The target is a phage tail assembly protein from Pseudomonadota.

Target sequence: MTQKAAQPDQAAIALDTPIQRGEQTITDVMLRKPRSGELRGLTLNDLLHMEAGALIKLIPRISTPMLTETDMNRLDPADLTQMGTAVAGFLLPRAMKAADSLPV

Starting binder sequence: EEKEEEKEIKKLEKLVKKEKNKKKKKRAKKFLKRIKKFQEEMREIIKEAEESGASPAIIEELRSIFSQPTKNLVKFFKKLMS

Predicted starting complex, target first:
């Protein structure tokens, strides 16, 4: 049994305000660590700064169930913050590596 | 700095306590809880970097990166409470 549980690749988000999708109600969302291709068109800086537009574009790419931009635009700010916190956690090791290895 | 962020959080706590609308107060409490959790996680990341021997320049950059999202979240909170 390994005890290397320090690096989360997924974050389970229990929504403070469930998402209504017609007759469906989404109460929990799983976010996974983004792949490099999923960051296309987004900057690490915007995501780490909790820029809402960047989060609204990224989270649909990494969420289960898959959220739409419409879902994201209606998301309670507390839940957006919860998701942005998870994203920051996923991306910060990568940001630290980039800063650590800067040639200039 | 961290001291300014703590002052802002305390102001938000006071706004929540004064709020009479039960629904709005409940939403504000949840939002404030998530802002505090964000700050806690960012502080843990900086602490881990310090303990791992990251240079002072890198630590300062991390502090700078994390100060802006707190300010953005505080502005959003005040807008919701107004």
């Amino acid at each position: 049994m390994t005890q290397k549980a320090a690096q989360p690749d997924q974050a389970a988000i229990a929504l403070d305000t469930p998402i209504q999708r017609g007759e469906q109600t989404i109460t929990d969302v799983m976010l996974r660590k983004p792949r490099s291709g999923e960051l296309r068109g987004l900057t690490l800086n915007d995501l780490l700064h909790m820029e809402a537009g960047a989060l609204i574009k990224l989270i649909p790419r990494i969420s289960t169930p898959m959220l739409t931009e419409t879902d994201m635009n209606r998301l309670d700010p507390a839940d957006l913050t919860q998701m942005g916190t998870a994203v920051a956690g996923f991306l910060l090791p990568r940001a630290m590596k980039a800063a650590d290895s800067l040639p200039v | 700095e961290e001291k300014e962020e703590e002052k802002e959080i305390k102001k938000l706590e006071k706004l929540v306590k004064k709020e009479k609308n039960k629904k709005k107060k409940k939403r504000a409490k949840k939002f404030l809880k998530r802002i505090k959790k964000f700050q806690e996680e960012m502080r843990e990341i900086i602490k881990e970097a310090e303990e791992s021997g990251a240079s002072p320049a890198i630590i300062e950059e991390l502090r700078s990166i994390f100060s802006q999202p707190t300010k953005n979240l505080v502005k959003f909170f005040k807008k919701l409470m107004s």

All structures and outcomes here come from computer prediction rather than measurement, and real binding may differ.

Problem: What happens to predicted binding when the binder takes F31Y, M42I, I65L and F66M?

Solution: It goes down, so the starting design remains the parent, our best so far. In its second helix, F31 rests on the target's P77 and A78, and M42 on L92. In its third, I65 and F66 meet the target's L48 and L92. The mutant has no reliable pose, so we cannot tell which of these hydrophobic contacts suffers.

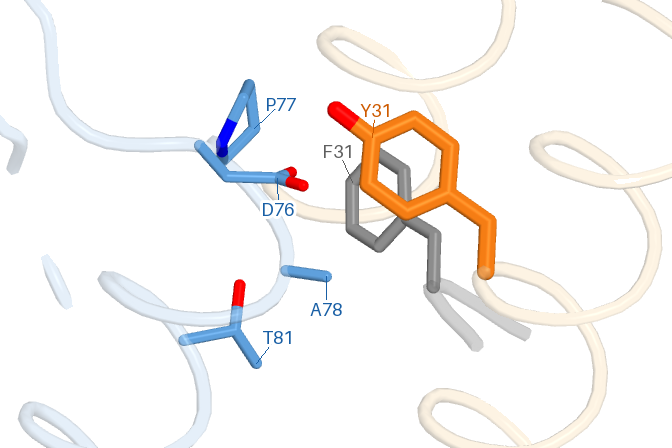
F31Y near the target's D76, P77, A78 and T81, with the old side chain gray, the new one orange and target residues blue. Only one of the repeated predictions is pictured each time, with dashes for its possible hydrogen bonds; a bond that most other predictions lack is treated as absent in the text.

Problem: Would F66Y with L80I tighten or loosen the grip on the target?

Solution: Loosen it, the model predicts, and the pose becomes uncertain. Binder L80 has no steady target contact, while F66 lies against the target's L92. A hydroxyl may sit poorly beside that leucine, though L80I could also matter.

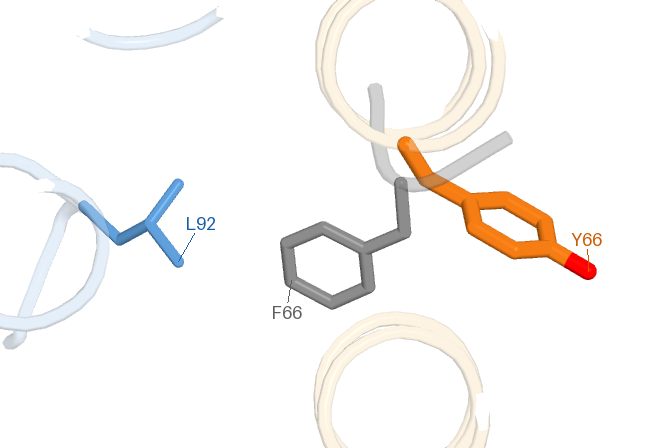
F66Y beside the target's L92.

Problem: Is the mutant with R34S, E41T, E61F and I65N predicted to bind more strongly or more weakly?

Solution: More weakly. The parent's R34 forms a salt bridge with the target's D16 and lies along A78, T81 and Q82, a reach serine cannot match. Asparagine also brings a polar group to the spot facing the target's L48. Either could hurt, but no trustworthy pose emerges to check.

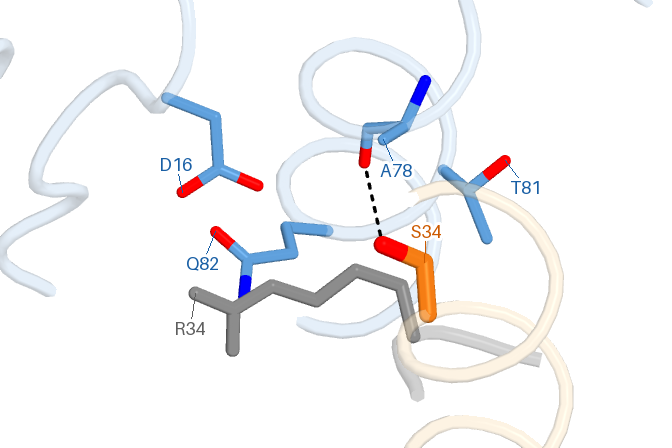
R34S with the target's D16, A78, T81 and Q82.

Problem: Do R27A, E61Q, F66Y and L73Y leave binding intact?

Solution: No, they are expected to impair it. Alanine cannot keep R27's salt bridge to the target's D76, and tyrosines replace the hydrophobic side chains against the target's L92 and T81. The model cannot place this mutant with confidence, and the blame stays shared.

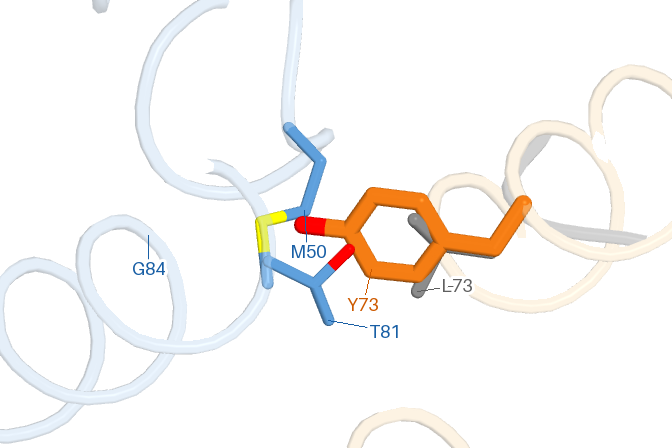
L73Y, laid onto the parent's pose, with the target's M50, T81 and G84.

Problem: What happens to binding in the E41Y mutant?

Solution: It likely stays put. Binder E41, in the second helix, leans on the target's T85. Tyrosine keeps that contact and reaches G89 too, with no clear benefit, so the parent stands.

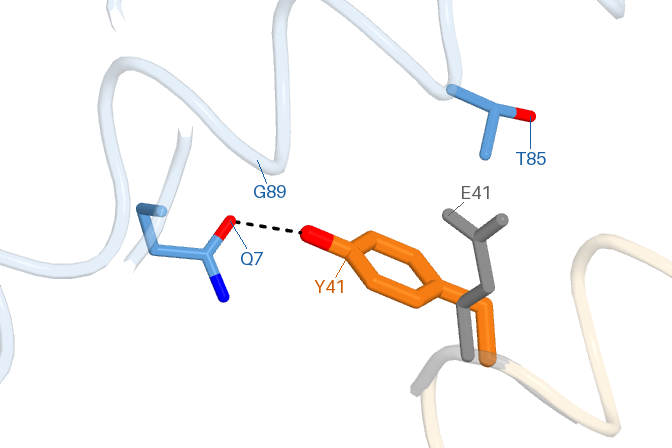
E41Y with the target's Q7, T85 and G89.

Problem: Would P69G tighten or loosen the grip?

Solution: Tighten it greatly, by prediction, and this mutant becomes the parent. P69 sits within the binder's third helix, pressed against the target's H49 and M50. Glycine only grazes those residues and L48, while binder M42 gains a contact with the target's A88. Proline lacks the backbone NH that a helix uses for hydrogen bonding, so removing it may relieve strain. Losing its ring may also let the binder settle closer.

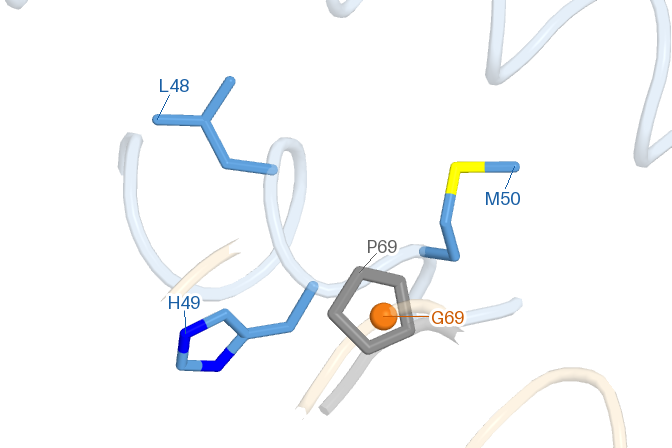
P69G beside the target's L48, H49 and M50.

Problem: Pick the word for predicted binding with K30H, F31Y, F66V and L73F: stronger or weaker?

Solution: Weaker, by a wide margin, with no dependable pose. The parent's K30 hydrogen-bonds to the backbone of the target's D16, which the shorter histidine may not reach. The other replacements reshape the packing against the target's P77, A78, L92, M50 and T81, so several explanations are open.

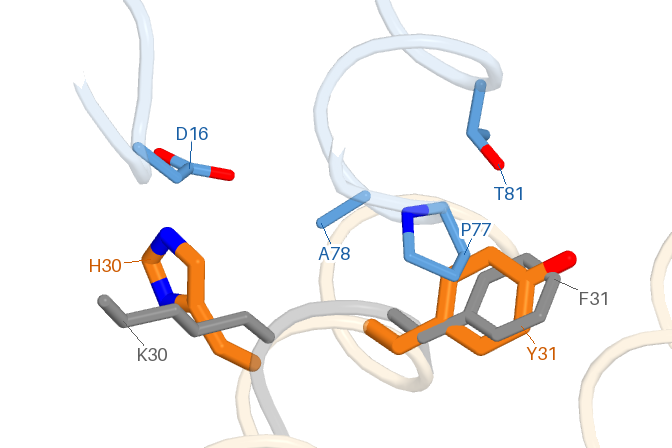
F31Y and K30H with the target's D16, P77, A78 and T81.

Problem: Does E41T leave binding intact?

Solution: Yes, it is predicted to be essentially untouched, and we keep the parent. Threonine still meets the target's T85, although binder M42 loses its contact with the target's A88. Together with E41Y, this suggests position 41 needs neither its charge nor a particular size.

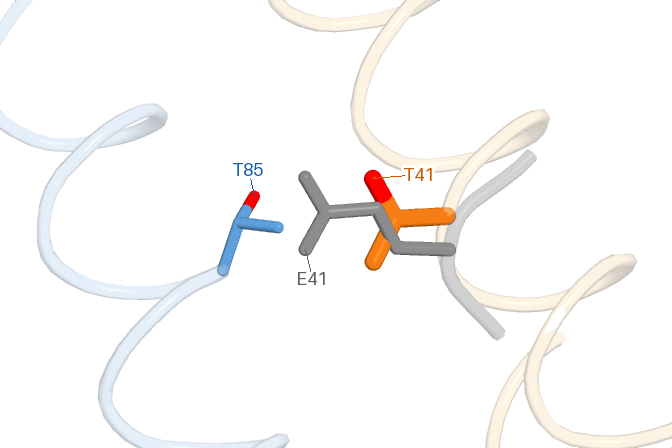
E41T next to the target's T85.

Problem: What happens to binding with R27Y, R34L, N72E and F76I?

Solution: It likely falls steeply. The first two replacements remove the positive charges paired with the target's D76 and D16. Binder N72 hydrogen-bonds to the backbone of the target's H49, and glutamate cannot act as a donor there. Losing these polar anchors could explain why the model finds no convincing placement.

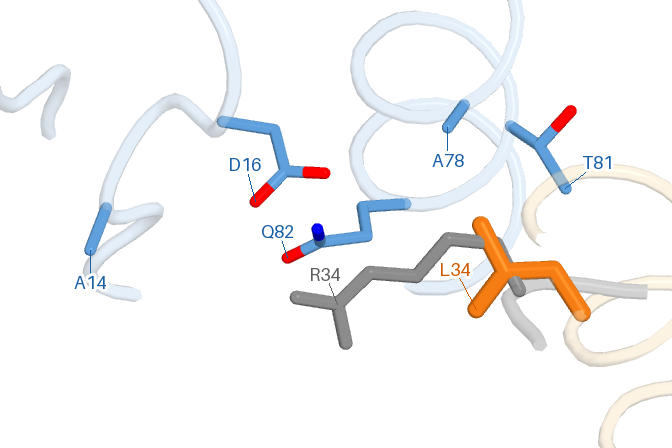
R34L among the target's A14, D16, A78, T81 and Q82.

Problem: Would I35Q tighten or loosen the grip?

Solution: Loosen it, in the prediction. Both isoleucine and glutamine at this second-helix position merely brush the target's T81, so the contacts do not explain the loss. Perhaps isoleucine helps hold the binder's own helices together.

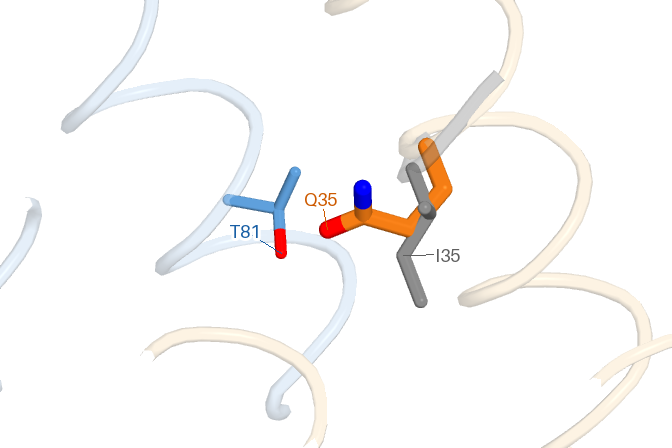
I35Q near the target's T81.

Problem: Is the I65L mutant's predicted binding stronger or weaker?

Solution: Neither; it is about equal, and the parent stays. Isoleucine touches the target's L48 and H49, while leucine trades L48 for L102. Binder E61 and L62 also reach the target's L102, and L62 picks up L92, yet these additions bring no clear gain.

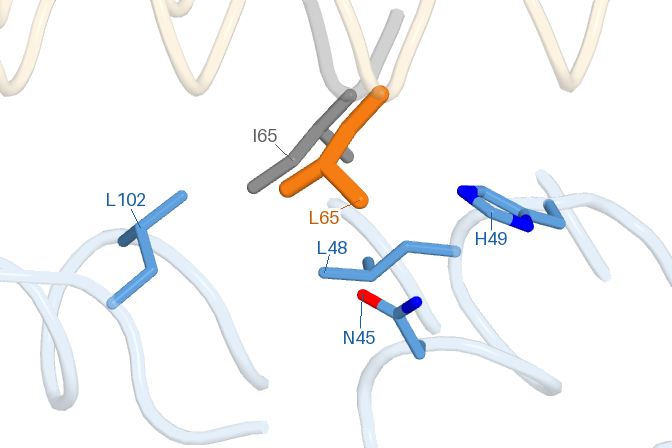
I65L with the target's N45, L48, H49 and L102.

Problem: Do F31Y, R34M, E41D and I65D leave binding intact?

Solution: No, modelled binding is badly impaired and the pose is unresolved. Methionine has length but no charge to offer the target's D16, and aspartate at binder position 65 puts a charge where the target's L48 would pack. F31Y features in another loss, though never on its own.

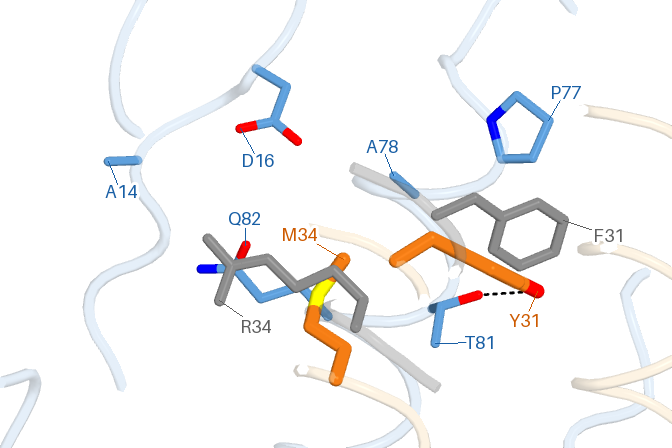
R34M and F31Y with the target's A14, D16, P77, A78, T81 and Q82.

Problem: What happens to binding with E44Q, I45V, F66W and G69H?

Solution: It likely drops sharply. Histidine puts bulk back beside the target's L48, H49 and M50, where glycine had helped. Binder positions 45 and 66, both on the target's L92, shrink and grow respectively. Crowding is plausible, but the pose is too uncertain to show it.

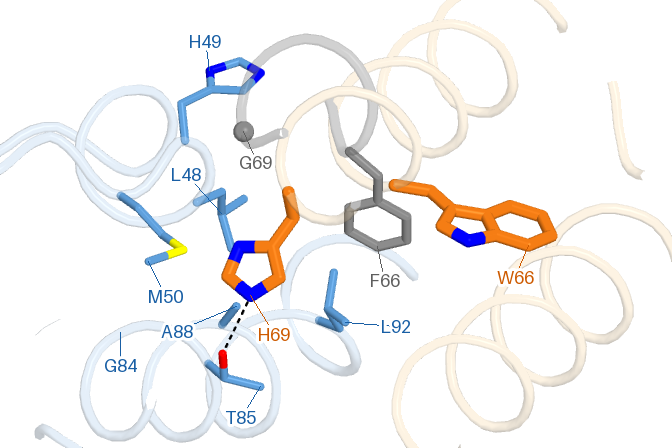
G69H and F66W with the target's L48, H49, M50, G84, T85, A88 and L92.

Problem: Would R34L, I45L, A49F and I65M tighten or loosen the grip?

Solution: Loosen it considerably, the model expects. Position 34 again loses its charge near the target's D16. The binder's small A49 touches the target's M96, and a phenylalanine may not fit there. With no settled pose, neither idea can be confirmed.

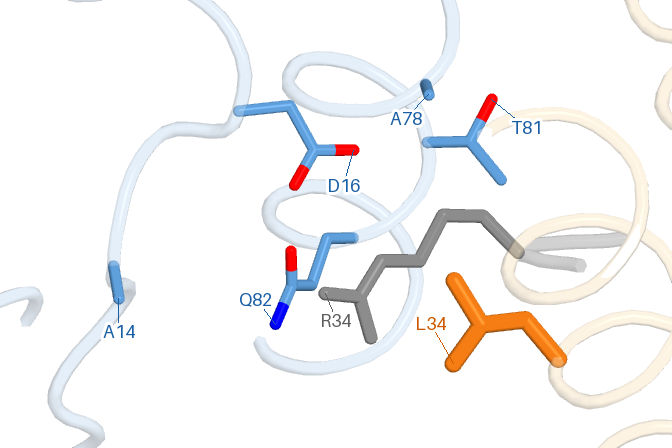
R34L alongside the target's A14, D16, A78, T81 and Q82.

Problem: Pick the word for predicted binding with K30R, R34K, A57G and L80M: stronger or weaker?

Solution: Stronger, and all four pass into the new parent. K34 gives up the salt bridge to the target's D16 but still lies along A78, T81 and Q82, and now hydrogen-bonds to Q82. R30 rests against the target's D16 in place of the old backbone hydrogen bond. M80 just skims the target's P77, and G57 makes no steady contact. No single replacement can be credited, but that salt bridge appears dispensable when a long, positive side chain remains.

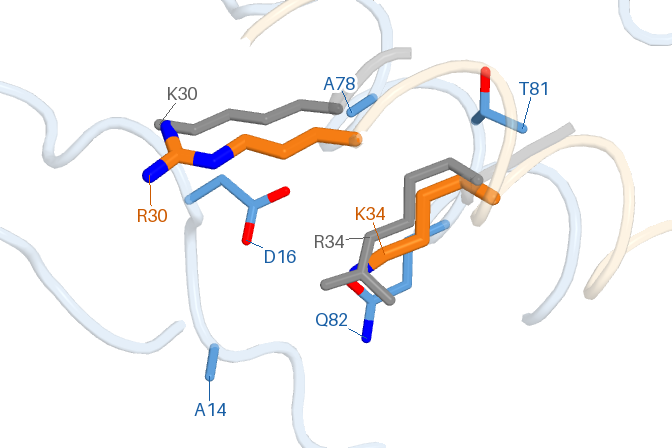
R34K and K30R with the target's A14, D16, A78, T81 and Q82.

Problem: Do I45Y and I65A leave binding intact?

Solution: Yes, and they are predicted to improve it, so both are kept. Y45 stays on the target's L92, which binder M42 now touches as well. A65 keeps the target's L48 and lets go of H49. A larger side chain on one helix and a smaller one on the other may seat the binder better, though their separate effects are unknown.

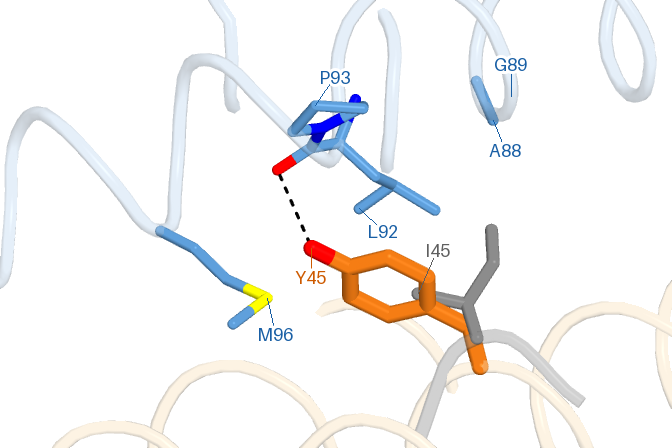
I45Y with the target's A88, G89, L92, P93 and M96.

That last mutant is the best design overall, with a confidently modelled interface and far better predicted binding than the start. It carries K30R, R34K, I45Y, A57G, I65A, P69G and L80M.

Final sequence: EEKEEEKEIKKLEKLVKKEKNKKKKKRAKRFLKKIKKFQEEMREYIKEAEESGASPGIIEELRSAFSQGTKNLVKFFKKMMS

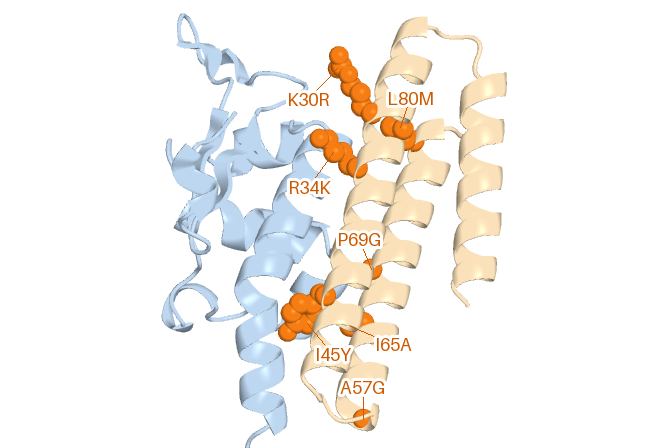
The final complex, with the target pale blue, the binder pale orange and side chains that differ from the start as orange spheres.

The predictions favor a binder that presents hydrophobic side chains to this target from its second and third helices. Binder M42, Y45 and F66 gather around the target's L92, F38 and L73 cover M50 and the nearby threonines, and F31 covers P77 and A78. Beside the target's L48 to M50, small residues do well: glycine at binder position 69, the clearest single gain, and alanine at 65 when paired with Y45.

The favored polar contacts are binder R27 with the target's D76, a long positive residue at 30 near D16, another at 34 reaching Q82, and binder N72 with the backbone of H49. Position 41 accepts glutamate, threonine or tyrosine.

The predictions argue against proline at 69 and glutamine at 35. They also counsel caution about replacing F31 or F66, removing the charge at 27 or 34, or putting asparagine or aspartate at 65, though those changes were only seen in combination with others.